A nanobody against a bS18 acetyltransferase

The surface this nanobody covers runs from a helix and its flanking loops, across several strands, to a loop rich in tyrosine, mixing hydrophobic patches with charged side chains. It belongs to the [ribosomal protein bS18]-alanine N-acetyltransferase of Rhodobacterales.

The target sequence, possibly one domain of the protein, is: MKPEKLANIHAAAFPKGRSWSTAEFRKMQDNPYTYLTTEEHGFAIWRSIANEAELLTIAVHPSQQNRGFGNSLMQNWMAQAAETANTAFLEVATNNASACKLYEKFGFLTVSLRKNYYAIEKGFIHAKLMRARLPFTHIQRAQ

The starting nanobody is: QVQLVESGGGLVQPGRSLRLSCAASGYPIEFFSMAWYRQAPGKQRELVASISFLDRTNYADSVKGRFTISRDNGKNTVYLQMNSLKPEDTAVYYCNVRNYDYWGQGTQVTVSS

Modelled complex:
Amino acid sequence: MKPEKLANIHAAAFPKGRSWSTAEFRKMQDNPYTYLTTEEHGFAIWRSIANEAELLTIAVHPSQQNRGFGNSLMQNWMAQAAETANTAFLEVATNNASACKLYEKFGFLTVSLRKNYYAIEKGFIHAKLMRARLPFTHIQRAQ
Amino acid sequence: QVQLVESGGGLVQPGRSLRLSCAASGYPIEFFSMAWYRQAPGKQRELVASISFLDRTNYADSVKGRFTISRDNGKNTVYLQMNSLKPEDTAVYYCNVRNYDYWGQGTQVTVSS
Repeated sequence: MKPEKLANIHAAAFPKGRSWSTAEFRKMQDNPYTYLTTEEHGFAIWRSIANEAELLTIAVHPSQQNRGFGNSLMQNWMAQAAETANTAFLEVATNNASACKLYEKFGFLTVSLRKNYYAIEKGFIHAKLMRARLPFTHIQRAQ
Repeated sequence: QVQLVESGGGLVQPGRSLRLSCAASGYPIEFFSMAWYRQAPGKQRELVASISFLDRTNYADSVKGRFTISRDNGKNTVYLQMNSLKPEDTAVYYCNVRNYDYWGQGTQVTVSS
């Protein structure tokens, strides 16, 4: 997937000012520690260093959300990360309920809360740091 | 293993400047988000400034316009330029690899007449 398409999907999926530019996606693709996992209408960018994997961003085009692409991206990037890492972590805004639900479904648990992390017109947005064990197994989820 | 060493702290008069350095080893800092935190006696550690792996910067409101975070990827070093120092800036300053549990030992900054 080319940087221009990555930037287009990311801009559609994220609030203005929080999406990455085409130039930033090019810089990301030149980074030797980062990996790109793609589906037809979405992608995940993640990094693996020192037995830990970090999900840096995940996006599904808004027109294609709720069709299982987010689940497929999570399964695929976490399976790839499990080849070199035994834990995964990520940061998510607490007001992003759909992303938080997705991460919890894949075994992510909140380990830290960053209070008043982003300023907005009517206050602040908190962020969570979440962690999961790798590999993720669906048997635990089915129970 | 990432190791972080802070330096450049000291005792200075109000209105003066200091430059803190955080020398990193183990991994290239250009691929990490880096942050400066500070902790005053009896207070919780607070975020001062951060620089993302995409070079996006963020500052606490109390230091905006006075402090500047930067890095030199060739020296694997993060800097905090602190201008117009106030007594309220007195703290131990820590460098951190954001979202990782990698901390330096800290450097003391004391702003007093």

Both chains are numbered sequentially, without an antibody scheme. Every structure and effect here comes from a computed model of the interface, and nothing is measured.

At the outset, CDR1 lies over target N31, P32, Y33 and I49. CDR2 meets target W20 and the helix carrying E24, K27 and M28, while CDR3 reaches target F89, E91, R114 and Y117. Each candidate is built on, and compared with, the best design so far, which I call the parent.

The first candidate, F53Y/N99L, has lower predicted affinity than the starting design. Binder Y53 keeps the phenylalanine's contacts with target W20, M28 and L56 and adds a backbone hydrogen bond with K27. In CDR3, L99 gives up asparagine's hydrogen bond to target R114 and rests against E54 and F89. A purely nonpolar side chain may be a poor neighbour for that glutamate, though either replacement could be responsible.

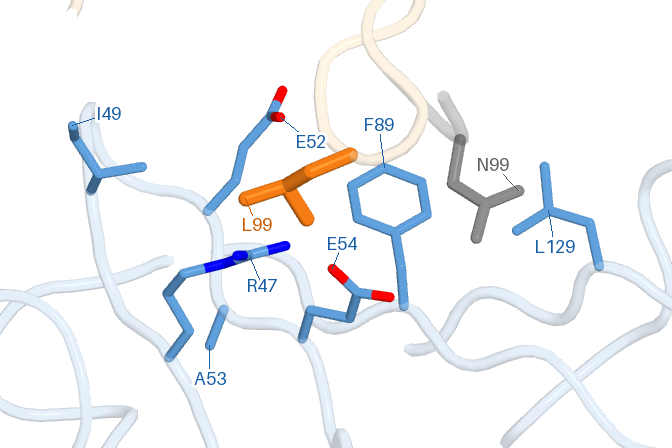
N99L beside target E54, F89 and L129, with the old side chain gray, the new one orange and target residues blue. Here and below, any dashes link polar atoms that lie close in one sampled model; the text goes by what most predictions agree on, which may be fewer bonds.

The D55Y/R56T variant is predicted to bind far more weakly than the parent, and cannot be placed reliably on the target. In the parent, binder D55 pairs with target K27, while binder R56 pairs with E24 and hydrogen bonds to the backbone of G17 and S19. Removing both charges plausibly undoes CDR2's match to the helix.

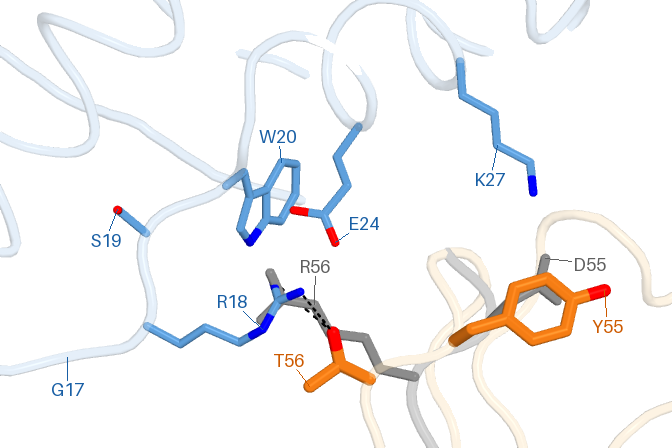
D55Y and R56T near target G17, S19, E24 and K27.

N99T/Y100R is expected to raise affinity. Binder T99 trades the hydrogen bond to target R114 for one to E54, and also touches E91. R100 keeps the tyrosine's contact with target F89 while adding salt bridges to E52 and E54 and a backbone hydrogen bond with R114. A hydroxyl and a positive charge both suit this acidic patch, so I credit the pair, which is carried forward in the new parent.

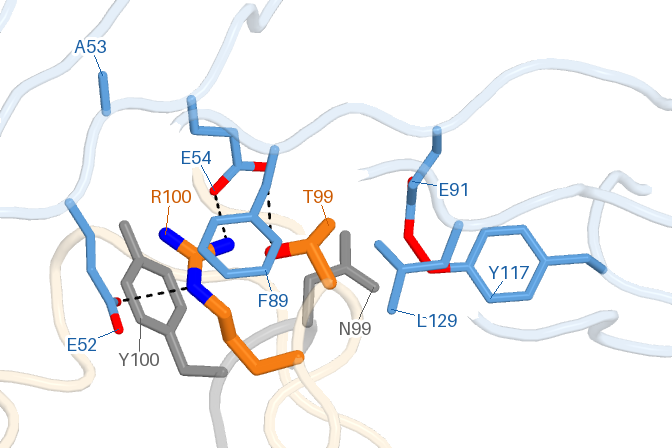
N99T and Y100R among target E52, E54, F89 and E91.

With F31Y/R98I, predicted affinity stays about level, and the parent is kept. Binder Y31 sits much as the phenylalanine does, though without touching target P32. I98 loses arginine's side-chain hydrogen bonds to target Y117, but still leans on that residue and keeps the backbone bond with R114, which may be enough.

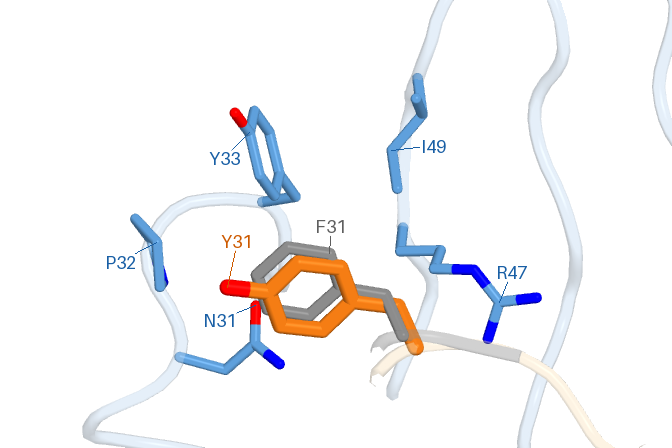
F31Y beside target N31, P32, Y33, R47 and I49.

The L54Q/R98F variant is a much weaker binder in the model. Binder Q54 stays against target W20 and E24 but loses M28, a natural partner for leucine. F98 touches target Y117 without any of the arginine's hydrogen bonds, including the backbone one to R114. Both losses may contribute.

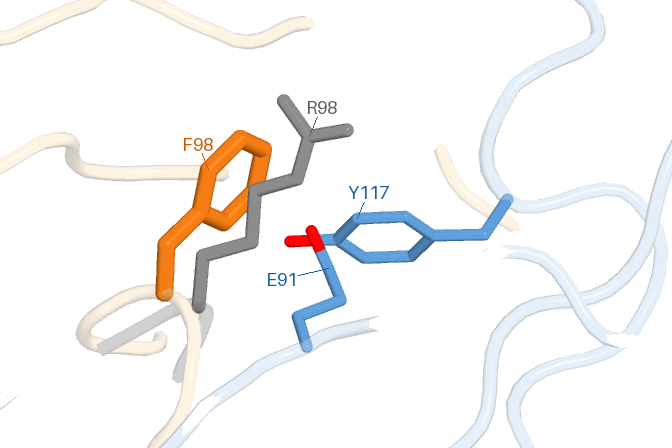
R98F beside target E91 and Y117.

N96S/Y102H should leave affinity roughly intact, and is not adopted. Binder N96 only grazes target R114, while Y102 hydrogen bonds to E52; neither new residue holds a lasting contact. These CDR3 contacts seem dispensable in this parent.

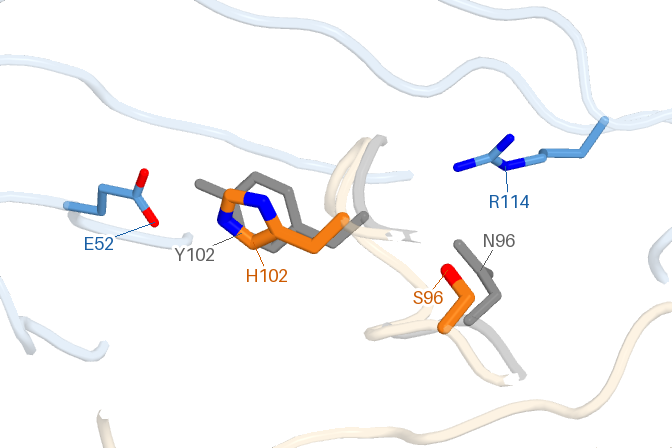
N96S and Y102H near target E52 and R114.

For F53L/L54K, computed affinity falls sharply, and the nanobody shifts on the target. Binder L53 fails to hold the phenylalanine's place against target W20, M28 and L56. K54 leaves the leucine's contacts and ends up near the like charge of target K27, whose salt bridge with binder D55 disappears. Lost hydrophobic contact and repulsion are both likely costs.

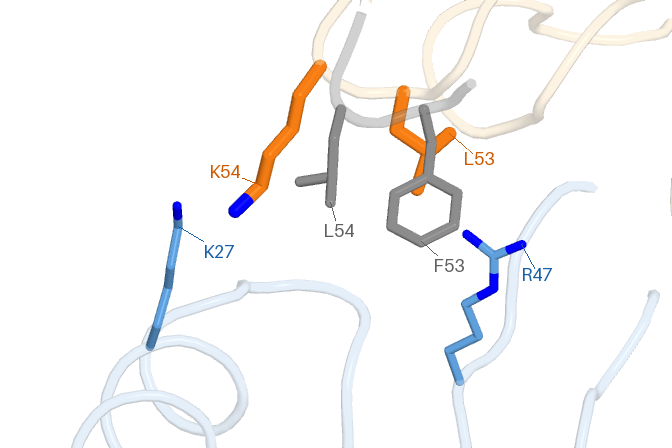
F53L and L54K near target K27 and R47, with the old binder laid onto the new pose.

The L54Y/T99N variant is predicted to be far weaker, with no dependable placement. It puts a bulky ring where binder L54 fits against target W20, E24 and M28, and removes the threonine that bonds to target E54. Since the starting design docks with N99, I suspect the tyrosine more, but cannot separate them.

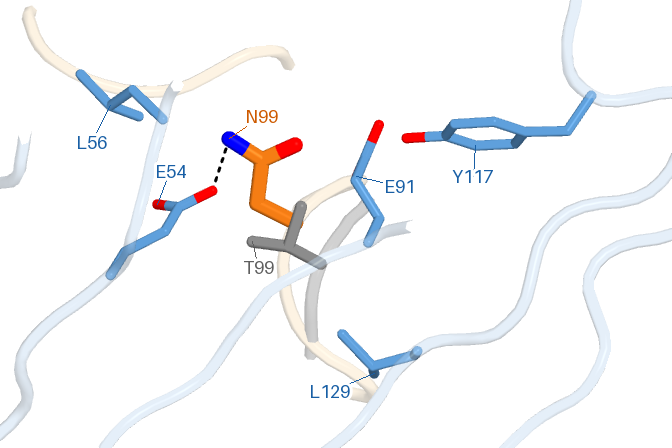
T99N near target E54, L56 and E91.

L54Y/D55Y is likewise expected to lower affinity greatly, and again the complex is too uncertain to read. The parent's leucine contact and its salt bridge to target K27 are exchanged for adjacent aromatic rings, which may crowd the helix and cannot offer that lysine a countercharge.

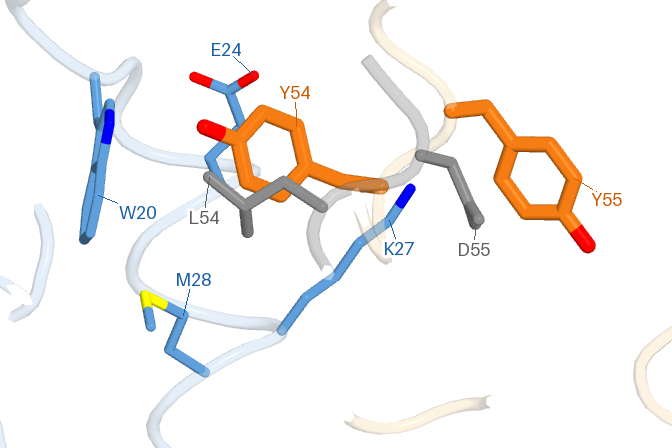
L54Y and D55Y beside target W20, E24, K27 and M28.

Predicted affinity drops steeply with F53G/N96Q. Binder Q96 brushes target R114 just as asparagine does, whereas G53 has no side chain to lay against target W20, M28 and L56. Binder F31 also loses target P32, Y33 and I49. The missing ring is the likelier cause, with effects reaching into CDR1.

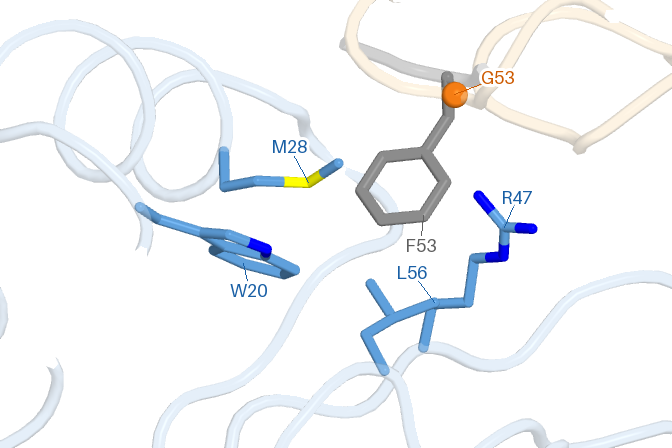
F53G near target W20, M28, R47 and L56.

The R98Y/T99H variant comes out as a far weaker predicted binder. Binder Y98 exchanges hydrogen bonds with target Y117 for bonds to E91 and R114, while H99 touches target E54 without the threonine's hydrogen bond. Binder Y27 and Y102 also lose their bonds to target E52. Neighbouring rings may fit poorly here despite the contacts they gain.

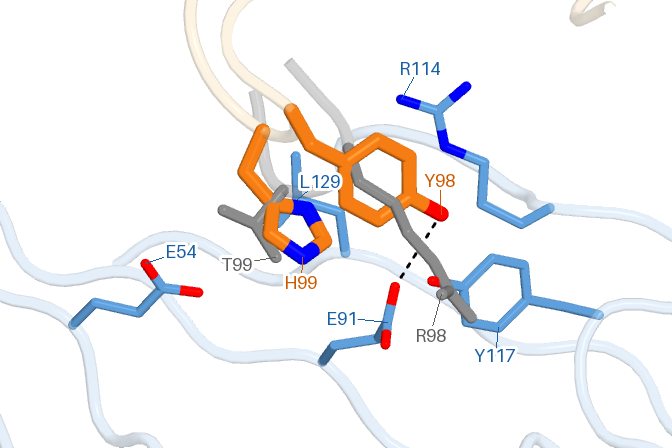
R98Y and T99H among target E54, E91, R114 and Y117.

L54G/R100K is expected to cost a great deal of affinity, and yields no trustworthy complex. Glycine removes the binder's leucine from target W20, E24 and M28. Lysine keeps the charge at position 100 but lacks the broad guanidinium group that engages target E52 and E54. Its effect alone remains unknown.

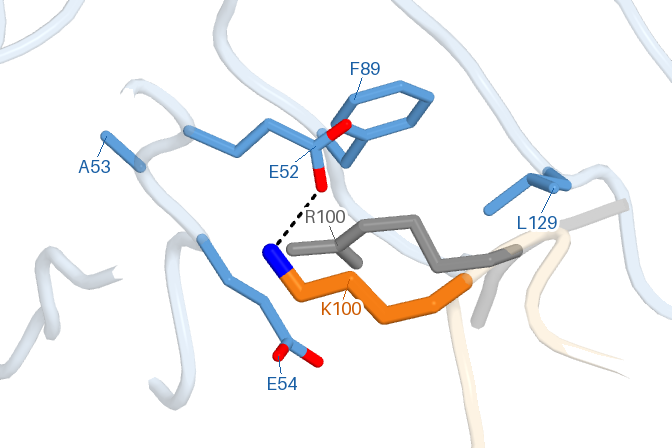
R100K near target E52, E54 and F89.

Y27W/R98I roughly retains the parent's predicted affinity, so the parent stands. In CDR1, W27 rests against target E52 where tyrosine makes a hydrogen bond. Binder I98 again keeps the contact with target Y117 and the backbone bond with R114, suggesting that position 98 can manage without a charge.

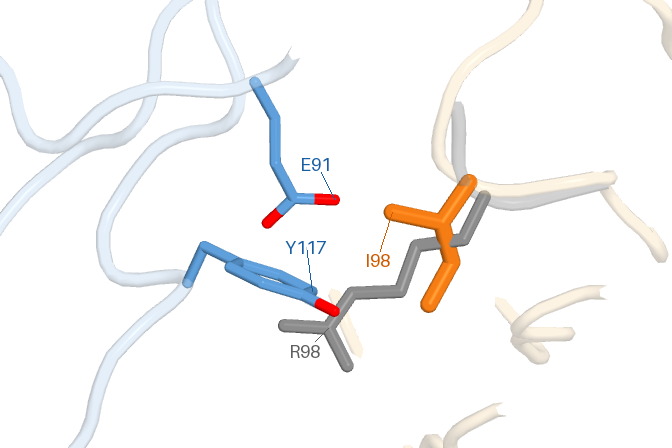
R98I beside target E91 and Y117.

The R56I/Y102Q variant is modelled as a much weaker binder. Binder I56 merely skims target R18, giving up the salt bridge to E24 and the bonds to the G17 and S19 backbone. Q102 loses the hydrogen bond to target E52. Because losing that bond was tolerated with H102, the arginine is probably the larger loss.

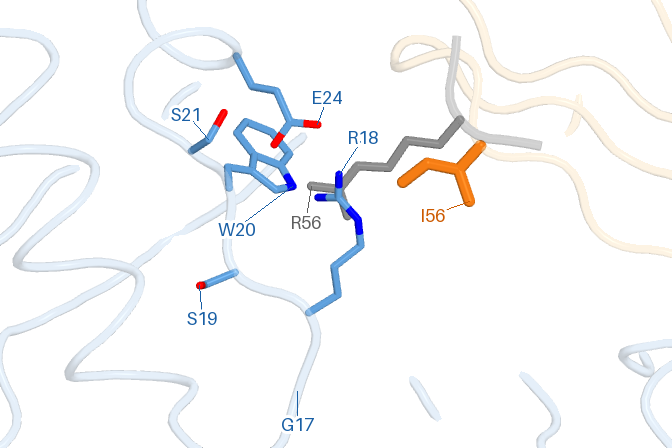
R56I near target G17, R18, S19 and E24.

F31Y/M34I is expected to increase affinity, and becomes the parent. Binder Y31 keeps the phenylalanine's contacts with target N31, P32, Y33, R47 and I49, while neither methionine nor isoleucine at binder position 34 steadily touches the target. Binder Y27 even loses its bond to target E52, so these contacts do not explain the gain. I34 might settle CDR1 from within, but it is never tested alone.

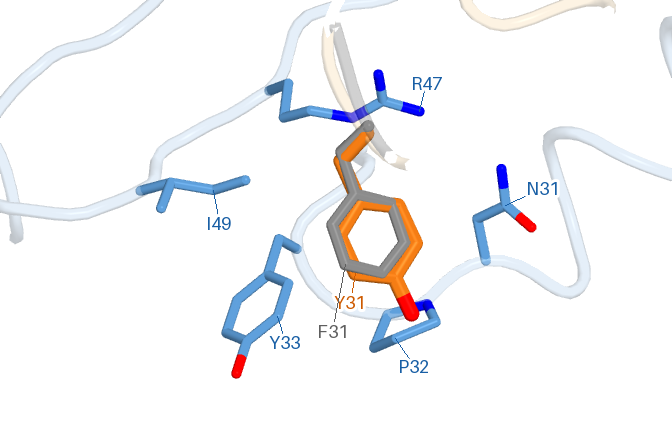
F31Y against target N31, P32, Y33, R47 and I49.

With Y27K/R98Y, predicted affinity falls far below the new parent's, and the docking is unreliable. In this parent, binder Y27 lies on target I49 and A50, and R98 forms a salt bridge with E91 besides bonding to R114 and Y117. The replacements put a charge at a nonpolar contact and remove one from beside a glutamate; either could hurt.

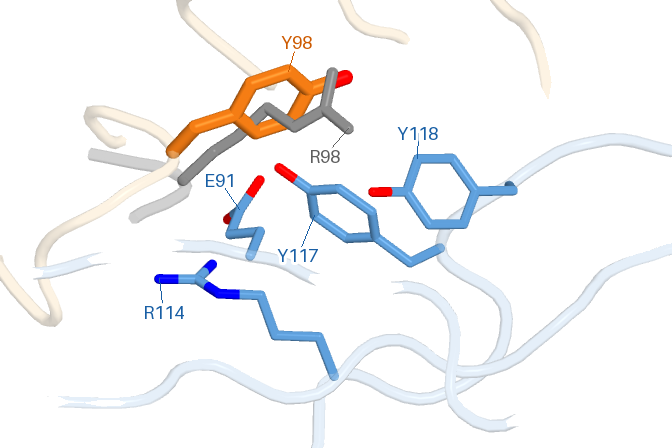
R98Y near target E91, R114 and Y117.

The F53W/R98Y variant is also far weaker by prediction. Binder W53 reaches the same target residues as phenylalanine, but its neighbour L54 loses target M28. Y98 keeps the backbone bond with target R114 and loses the E91 salt bridge and the Y117 hydrogen bond, while framework Y37 loses its bond to R114. Larger rings may be displacing their neighbours.

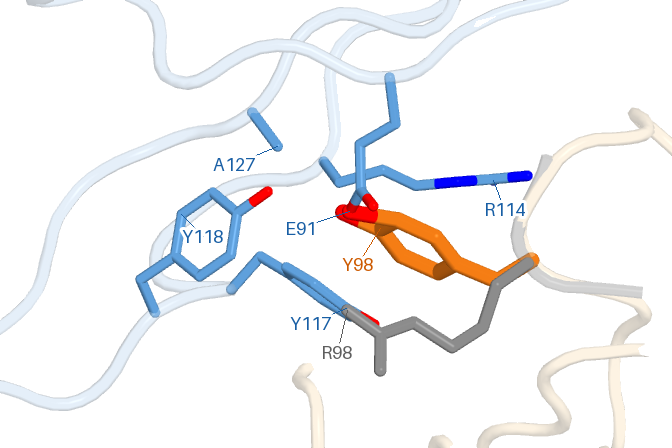
R98Y beside target E91, R114, Y117 and Y118.

L54Y/R100Y is expected to weaken binding severely. Binder Y54 gains a hydrogen bond to target W20 but loses M28. Y100 still touches target E52, yet without arginine's salt bridges to E52 and E54, its contact with F89 or its backbone bond with R114. That supports a role for charge here, although the other tyrosine may share the blame.

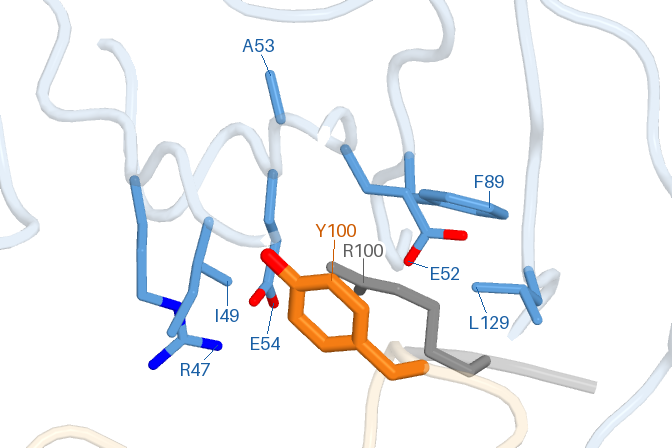
R100Y near target E52, E54 and F89.

The best design overall carries F31Y/M34I/N99T/Y100R. It is predicted to bind far better than the starting nanobody, with a confidently modelled interface.

Its sequence is: QVQLVESGGGLVQPGRSLRLSCAASGYPIEYFSIAWYRQAPGKQRELVASISFLDRTNYADSVKGRFTISRDNGKNTVYLQMNSLKPEDTAVYYCNVRTRDYWGQGTQVTVSS

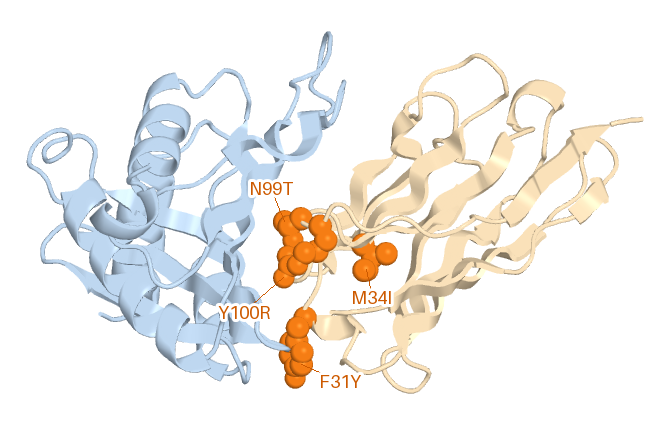
The whole final complex, with the target pale blue, the binder pale orange and side chains that differ from the start as orange spheres.

What the predictions favor, bearing in mind that replacements always came in pairs, begins with a closely fitted CDR2. Binder F53 and L54 cover the hydrophobic patch around target W20 and M28, and D55 and R56 supply opposite charges to target K27 and E24. Every candidate that altered this stretch fared worse, so avoid shrinking or enlarging the hydrophobic pair, making it polar, or removing the charges.

In CDR3, the acidic patch of target E52, E54 and E91 favors a small hydrogen-bonding threonine at binder position 99 and arginine at 100. Position 98 takes arginine, or apparently isoleucine, against target Y117, whereas every candidate with an aromatic ring there was predicted to be far weaker. In CDR1, the models favor aromatic residues at 27 and 31 over the surface around target I49, with Y31 accompanied by I34. Binder positions 96 and 102 appear more forgiving.